# An antibody Fv against a PaaI family thioesterase

## The starting pose

The starting design was an antibody Fv that enclosed the N-terminal tail of its target, a PaaI family thioesterase from Actinomycetes. Its loops also reached over the adjoining helix and nearby strands.

Target sequence: MTGTTSKVEQSLGPYVEHLGLQFEQVSPDRVIAGWSVRGDLLQPHGILHGGVHCAVVESVASVAADCWLGDRGMVVGVSNATDFFLPATAANGRLTSTALPVHRGATHQVWVVETVDAVGSLVARGQVRLQNLR

Starting design: VH: EVQLVQSGAEVKKPGESLKISCKGSGYTVTFREAHWVRQAPGQRLEWMGSIYISSGIPAYNQKFKDRFVFSLDTSVSTAYLQISSLKAEDTAVYYCAREDENLREYWGQGTTVTVSS VL: DIQMTQSPSSVSASVGDRVTITCSASQGKYVSINWYQQKPGKAPKLLIYHTDKLASGVPSRFSGSGSGTDFTLTISSLQPEDFATYYCQYVFYEPLTFGGGTKLEIK

Predicted complex (target, then binder):
């Protein structure tokens, strides 16, 4: 429906907008976002900067945690551990990052985010711990 | 002119399956998402879910995550809704809708499905 | 899941009247809504997106407003072609829930 995913994207501010995330699903139990490797996201040797993976993982997990928490409060990330399994370039096509819950409690949440390339190869995986704030 | 044309009305018995098509034509813009919306007789519109055109990844409303499958054939600009194990409560008009990259929204004419013994 | 409650469920009005339809959300965090018009036997038509933005080709007599949990669609001067059912829809986090509808009838 018109404007749904673009409104979520706009709510995340200019840094996340720069990452180029396009949200495909935003629900309490799963968040899916697509994005692509671009020249301004590369590290000096021509593959995607590992910090971009961390930023995408953080952003997708934060949207998921916020969606689940709803009116009960706000969330803030407190830990991000992201592993990089494959180098990524524009040749990997569209990357898909999917957040799934591990723990959703009264005071904190843990989400896992996996990023796959256009053929389904696992490129990166992160776990984010978030604090629920009242 | 952009048009979304859905497959024709269906009359089915409980337990059968069907597949509704939604074909786009006459457009020069890229669609971003395709959505499915149901309306039972005299009832409100229900959002069933969506499928992102570039990835083919579906997202379902929890109410419709069983028995309902969204798919795409981008080579013929067609989105599909498959319903299995039909029930009488599936009697409704099924709409497809698409949003282009310029935030314009297009609707198919609807497909009437009647499930009766 | 967010619920959208529309009121009134129906309204009778005359050509030229100002008509206001309301939609209330069950929660107030990040609420953005669309408004749709539906005529009998036809697909819905988008009127308003992102709460207050007029969709392409929609007459300026239609306007949307609201914040928090309370939203309105206003028709400033009702025309004969405006007799239809109107739906609001939550359009931020999934599921993208529709309201129950408001039927606008000629008096």
């Amino acid at each position: 429906m018109t404007g749904t995913t673009s409104k979520v994207e706009q709510s995340l501010g200019p840094y996340v907008e720069h990452l180029g995330l396009q949200f495909e699903q935003v629900s309490p139990d799963r968040v899916i976002a697509g994005w692509s490797v671009r020249g301004d996201l590369l590290q000096p040797h021509g593959i995607l900067h590992g910090g971009v993976h961390c930023a995408v993982v953080e952003s997708v997990a934060s949207v998921a945690a916020d969606c689940w928490l709803g009116d009960r409060g706000m969330v803030v990330g407190v830990s991000n551990a992201t592993d990089f399994f494959l180098p990524a370039t524009a040749a990997n096509g569209r990357l898909t990052s999917t957040a799934l819950p591990v723990h959703r409690g009264a005071t904190h949440q843990v989400w896992v985010v996996e990023t796959v390339d256009a053929v389904g190869s696992l490129v990166a995986r992160g776990q984010v711990r978030l604090q629920n704030l009242r | 002119e952009v048009q979304l044309v859905q497959s024709g009305a269906e009359v089915k018995k409980p337990g059968e399956s069907l597949k509704i098509s939604c074909k786009g034509s006459g457009y020069t813009v890229t669609f971003r998402e395709a959505h499915w919306v149901r309306q039972a007789p005299g009832q409100r519109l229900e959002w069933m879910g969506s499928i992102y055109i570039s990835s083919g990844i579906p997202a379902y409303n929890q109410k419709f995550k069983d028995r309902f499958v969204f798919s795409l054939d981008t080579s013929v600009s067609t989105a599909y809704l498959q319903i299995s194990s039909l029930k009488a409560e599936d009697t409704a008009v099924y709409y497809c809708a698409r949003e282009d990259e310029n935030l314009r929204e297009y609707w198919g004419q609807g497909t009437t499905v009647t499930v009766s013994s | 899941d967010i619920q959208m409650t529309q009121s009134p469920s129906s309204v009778s009005a005359s050509v030229g009247d100002r008509v206001t339809i309301t939609c209330s959300a069950s929660q107030g965090k990040y609420v953005s809504i669309n408004w749709y018009q539906q005529k009998p036997g036809k697909a819905p038509k988008l009127l308003i997106y992102h709460t207050d933005k007029l969709a392409s080709g929609v007459p300026s007599r239609f306007s949307g407003s609201g914040s928090g949990t309370d939203f309105t669609l206003t028709i400033s001067s009702l025309q004969p072609e405006d007799f239809a059912t109107y739906y609001c829809q939550y359009v931020f986090y999934e599921p993208l829930t529709f309201g129950g509808g408001t039927k606008l009838e000629i008096k």

Every structure and binding verdict here came from computation, not experiment. Binder residues are marked VH or VL and numbered sequentially along each chain, without an antibody numbering scheme. Each mutant was compared with the baseline, the best design up to that point.

## CDR-H2 and the target's strands

VH Ser55, which hydrogen-bonded to target Glu24, was changed to Phe. I'd call this mutant a heavy loser for predicted binding. No reliable pose emerged, plausibly because a bulky ring could neither fit there nor supply the hydrogen bond.

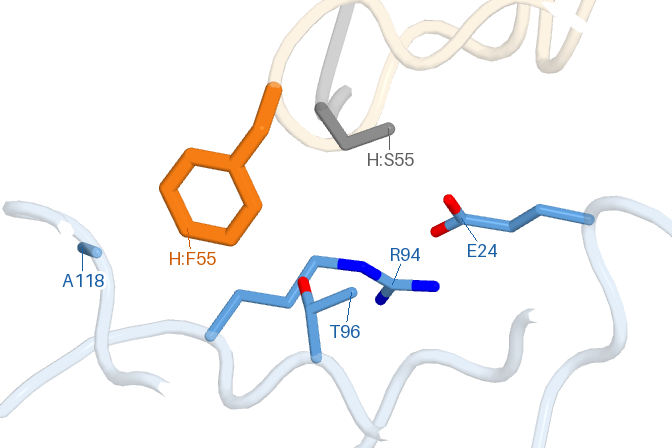
VH Ser55 to Phe on the baseline pose near target Glu24 and Arg94, with the old side chain gray, the new orange and the target blue. These views use one predicted model apiece and draw its polar contacts as dashes; the description keeps to bonds found in a majority of the models.

VH Ala59 to Lys replaced a methyl group resting against target Gln25. The prediction was a far worse binder. Its placement was uncertain, but a long cation may have been crowded here, or repelled by target Arg30.

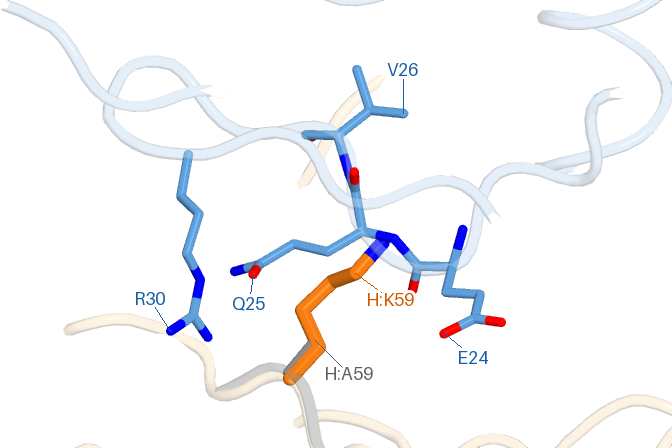
VH Ala59 to Lys on the baseline pose, with target Gln25 and Arg30.

## Around the target's helices and tail

VL Tyr93 to Gly removed a side chain that lay against target Val8, Val26 and Cys67 and hydrogen-bonded to Asp66. The mutant was predicted to bind far less strongly than the baseline. It had no dependable pose, probably because Gly left a hydrophobic patch uncovered and loosened CDR-L3.

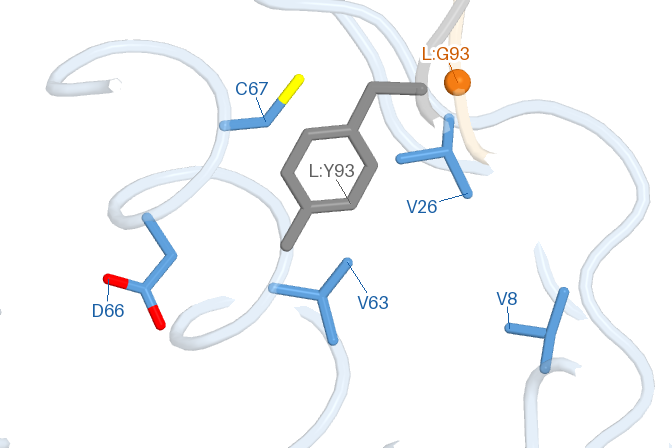
VL Tyr93 to Gly, with target Val8, Val26, Asp66 and Cys67.

VL Tyr49, a framework residue touching target Thr2, became Ala. Carrying this replacement, the Fv was expected to bind worse. The model could not place it firmly, and the missing ring had likely walled in the tail.

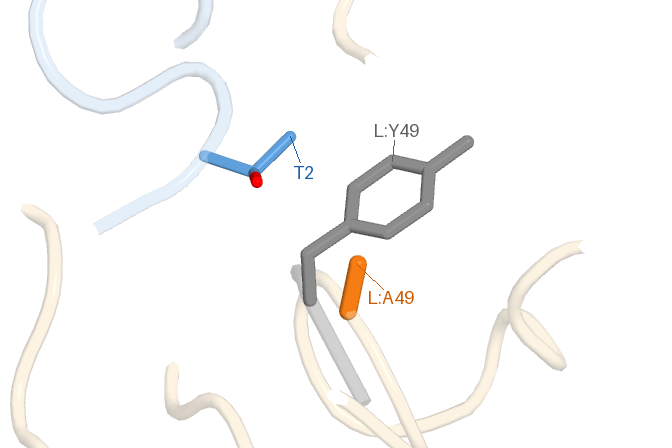
VL Tyr49 to Ala beside target Thr2.

VH Glu99 to Gln altered a residue that contacted target Thr2 and hydrogen-bonded to the Gly3 backbone. I'd rate it a loser for predicted binding. No trustworthy pose resulted. Since Gln is nearly the same size, the carboxylate's charge or hydrogen-bond acceptors probably mattered.

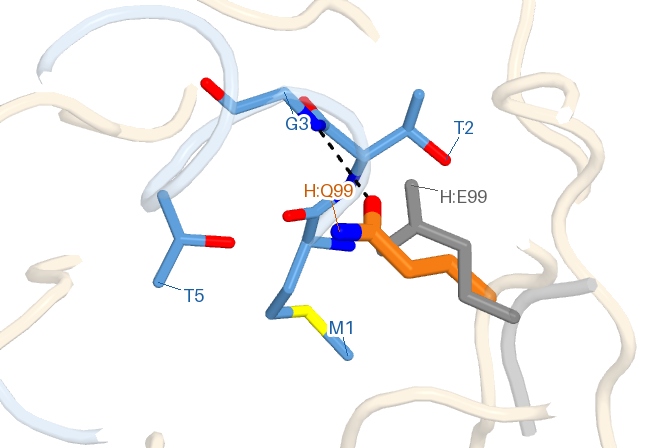
VH Glu99 to Gln, with target Met1, Thr2 and Gly3.

The next mutant combined VL His50 to Asn with VL Val91 to Pro. The His had touched target Gly3 and Lys7 and hydrogen-bonded to the Gly3 backbone, while the Val only grazed Met1 and Thr4. The computed verdict was a far worse binder, with no settled pose. Losing the ring or constraining CDR-L3 could have been responsible; the pair could not be separated.

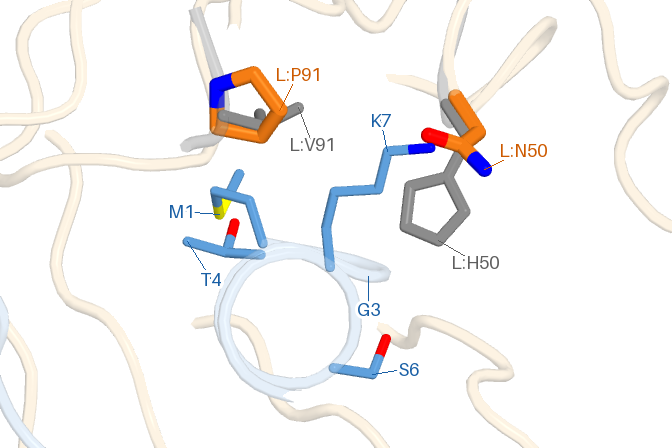
VL His50 to Asn and VL Val91 to Pro on the baseline pose, with target Met1, Gly3, Thr4 and Lys7.

## The strand edge and Arg94

VL Glu94 to Asp shortened a residue that leaned on target Gln25 and Val26 and shared a backbone hydrogen bond with Val26. Modelled binding was stronger, and this mutant became the baseline. Asp kept the backbone bond and touched Val26 and Ser27, while VL Lys29 lost contact with target Asp71. The shorter acid may have fitted the strand edge more neatly.

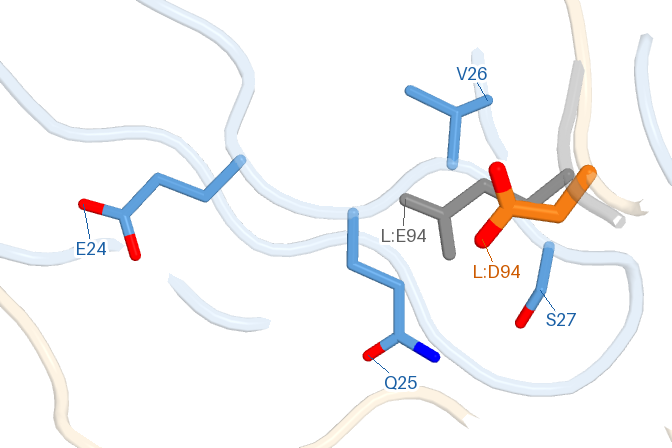
VL Glu94 to Asp, with target Gln25, Val26 and Ser27.

VH Ser54, then hydrogen-bonded to target Glu24 and touching Arg94, became Glu. With this replacement, the Fv was predicted to bind better, so it was kept. Glu gave up the hydrogen bond but formed a salt bridge with Arg94, the likely source of the gain. VL Lys29 also picked up contacts with target Gly70 and Asp71.

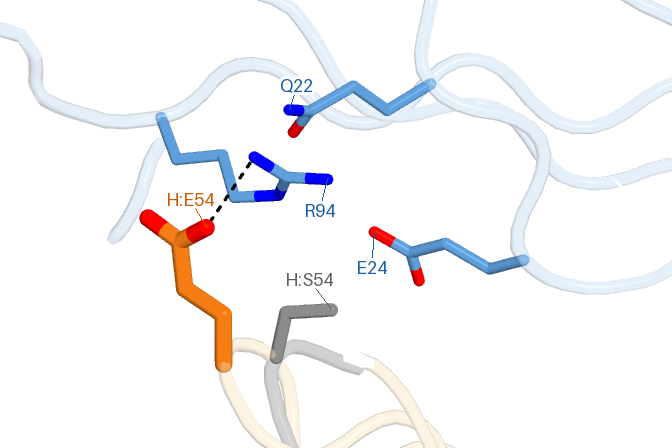
VH Ser54 to Glu, with target Glu24 and Arg94.

VL Asp94 to Glu restored the original residue where Asp had met target Val26 and Ser27. I'd call the reversal a loser for modelled binding, and Asp stayed. Glu made the same contacts, and VL Val91 even gained one with target Thr4. Contacts therefore did not explain the result, though both comparisons favored Asp.

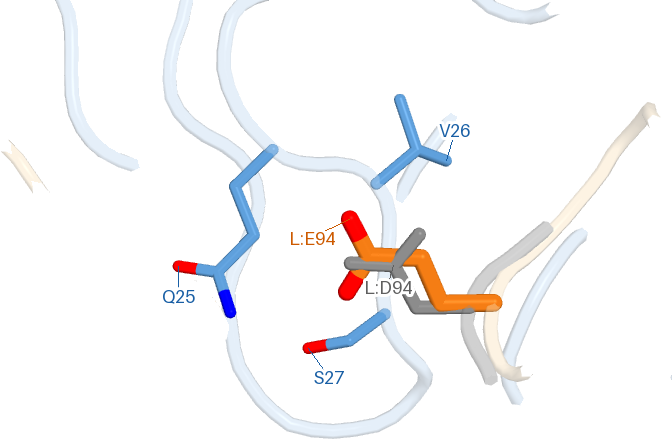
VL Asp94 to Glu, with target Gln25, Val26 and Ser27.

## Loops flanking the tail and helix

VH Arg104 to Leu changed a residue that only brushed target Thr2. The forecast was a far worse binder. No credible pose was found, and so faint a contact could not explain the drop. Leu may have disturbed CDR-H3 itself.

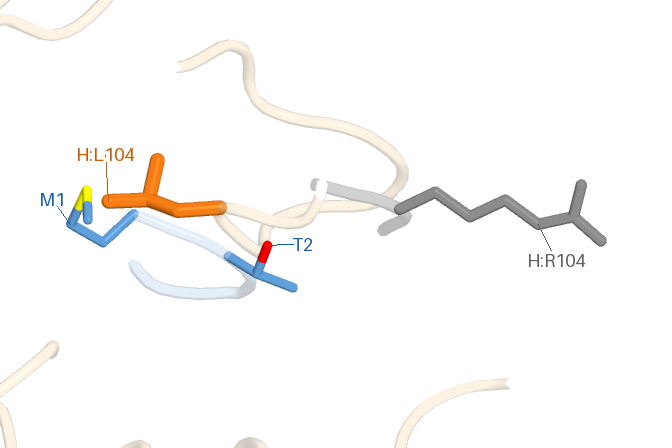
VH Arg104 to Leu on the baseline pose, with target Met1 and Thr2.

VL Gly28, scarcely in contact with target Asp71, became Leu. Predicted binding was about as strong as before, and the baseline stood. The Leu backbone hydrogen-bonded to Asp71 and VL Ser32 reached target Lys7, but VL Lys29 lost its Asp66 salt bridge and Gly70 contacts. These shifts may have cancelled out.

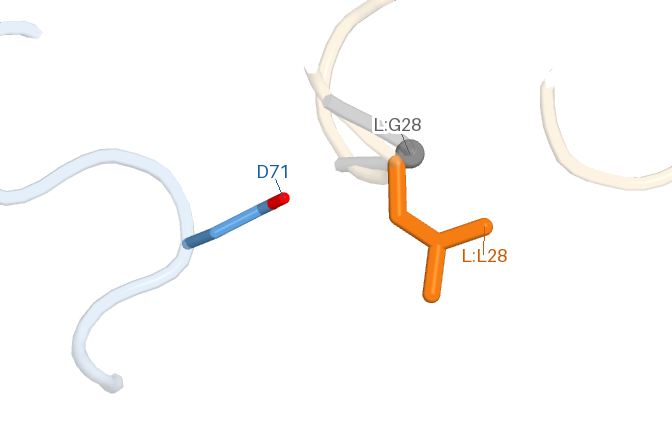
VL Gly28 to Leu beside target Asp71.

VH Glu33 to His replaced an acid hydrogen-bonded to target Thr5. Carrying His, the Fv was expected to bind better, and it became the baseline. The ring sat against Thr5 and Glu24 and hydrogen-bonded to the Glu24 backbone, apparently bridging helix and strand while removing a negative charge near an acid. VH Glu99 gained a hydrogen bond to the target's Met1 backbone, and VL Lys29 stopped packing against Gly70.

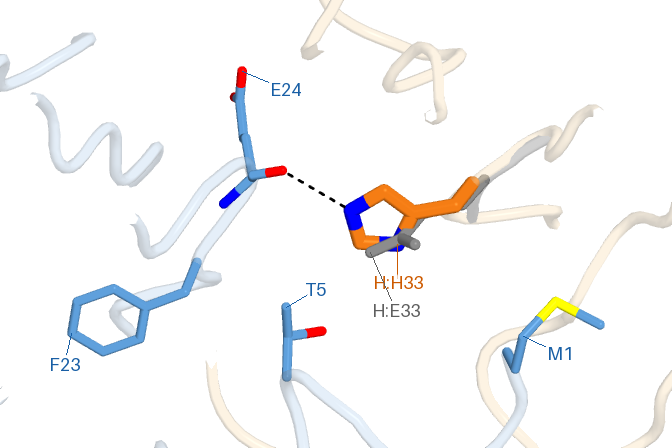
VH Glu33 to His, with target Thr5 and Glu24.

VH Arg104 to Ser came together with VL Phe92 to Ile. The Arg had skimmed target Thr2, and the Phe had covered Lys7 and Val8. I'd call the pair neutral for predicted binding, and it was not kept. Ser still skimmed Thr2, Ile retained only Lys7, and other contacts thinned slightly overall. Arg thus seemed dispensable, suggesting that the earlier drop reflected Leu itself, although the paired replacement clouded that inference.

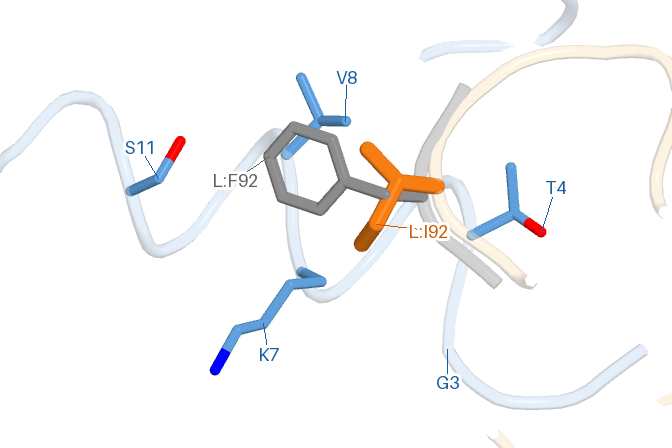
VL Phe92 to Ile, with target Lys7 and Val8.

VH Leu103 to Glu was paired with VL Thr51 to Asp. The Leu had rested on target Thr2, while the Thr had no consistent target contact. The prediction was a better binder, and both were kept. Glu held on to Thr2 and hydrogen-bonded to Ser6, and Asp came just within reach of Lys7. Among other shifts, VL Lys29 lost its salt bridge to target Asp66. Added polar complementarity along the helix may have helped, but neither replacement could be credited alone.

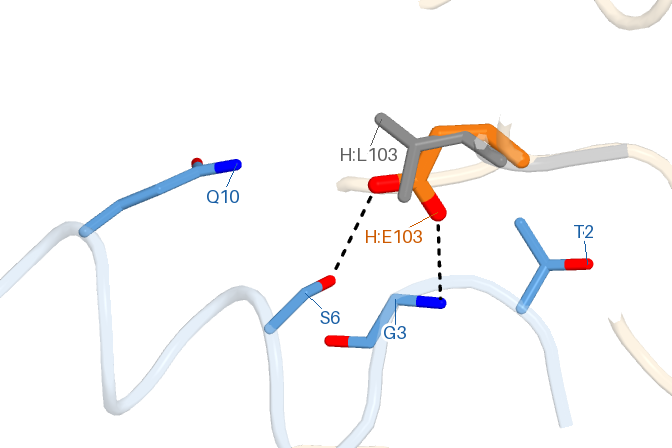
VH Leu103 to Glu, with target Thr2 and Ser6.

## The whole interface

The best design carried VH Glu33 to His, Ser54 to Glu and Leu103 to Glu, plus VL Thr51 to Asp and Glu94 to Asp. It was predicted to bind far better than the start, with a confidently modelled interface.

Final design: VH: EVQLVQSGAEVKKPGESLKISCKGSGYTVTFRHAHWVRQAPGQRLEWMGSIYIESGIPAYNQKFKDRFVFSLDTSVSTAYLQISSLKAEDTAVYYCAREDENEREYWGQGTTVTVSS VL: DIQMTQSPSSVSASVGDRVTITCSASQGKYVSINWYQQKPGKAPKLLIYHDDKLASGVPSRFSGSGSGTDFTLTISSLQPEDFATYYCQYVFYDPLTFGGGTKLEIK

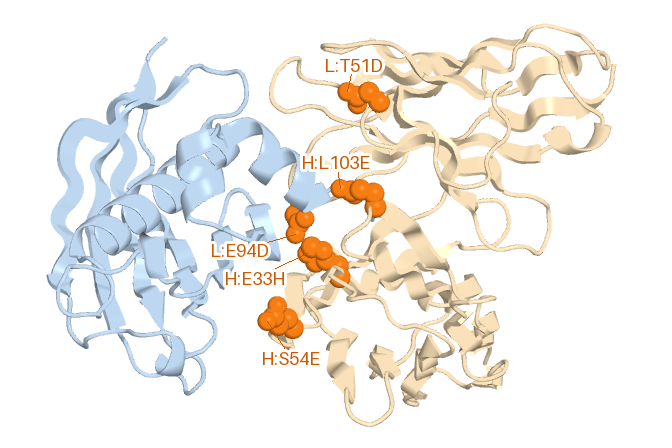
The final complex, with the target pale blue, the binder pale orange and the replaced side chains as orange spheres.

The predictions favored enclosing the target's Met1 to Gly3 tail with rings such as VL Tyr49 and backbone partners such as VH Glu99. They also favored Tyr at VL 93 over the Val8, Val26 and Cys67 patch. Along the target's strands, they preferred a short acid at VL 94, His at VH 33 and Glu at VH 54 facing Arg94. The two acids at VH 103 and VL 51 were supported only together.

The computed results argued against trimming those tyrosines, neutralizing VH Glu99, putting Leu at VH 104, or combining Asn at VL 50 with Pro at VL 91. At VH 55 and 59, close against the strands, they favored small side chains over Phe and Lys, respectively.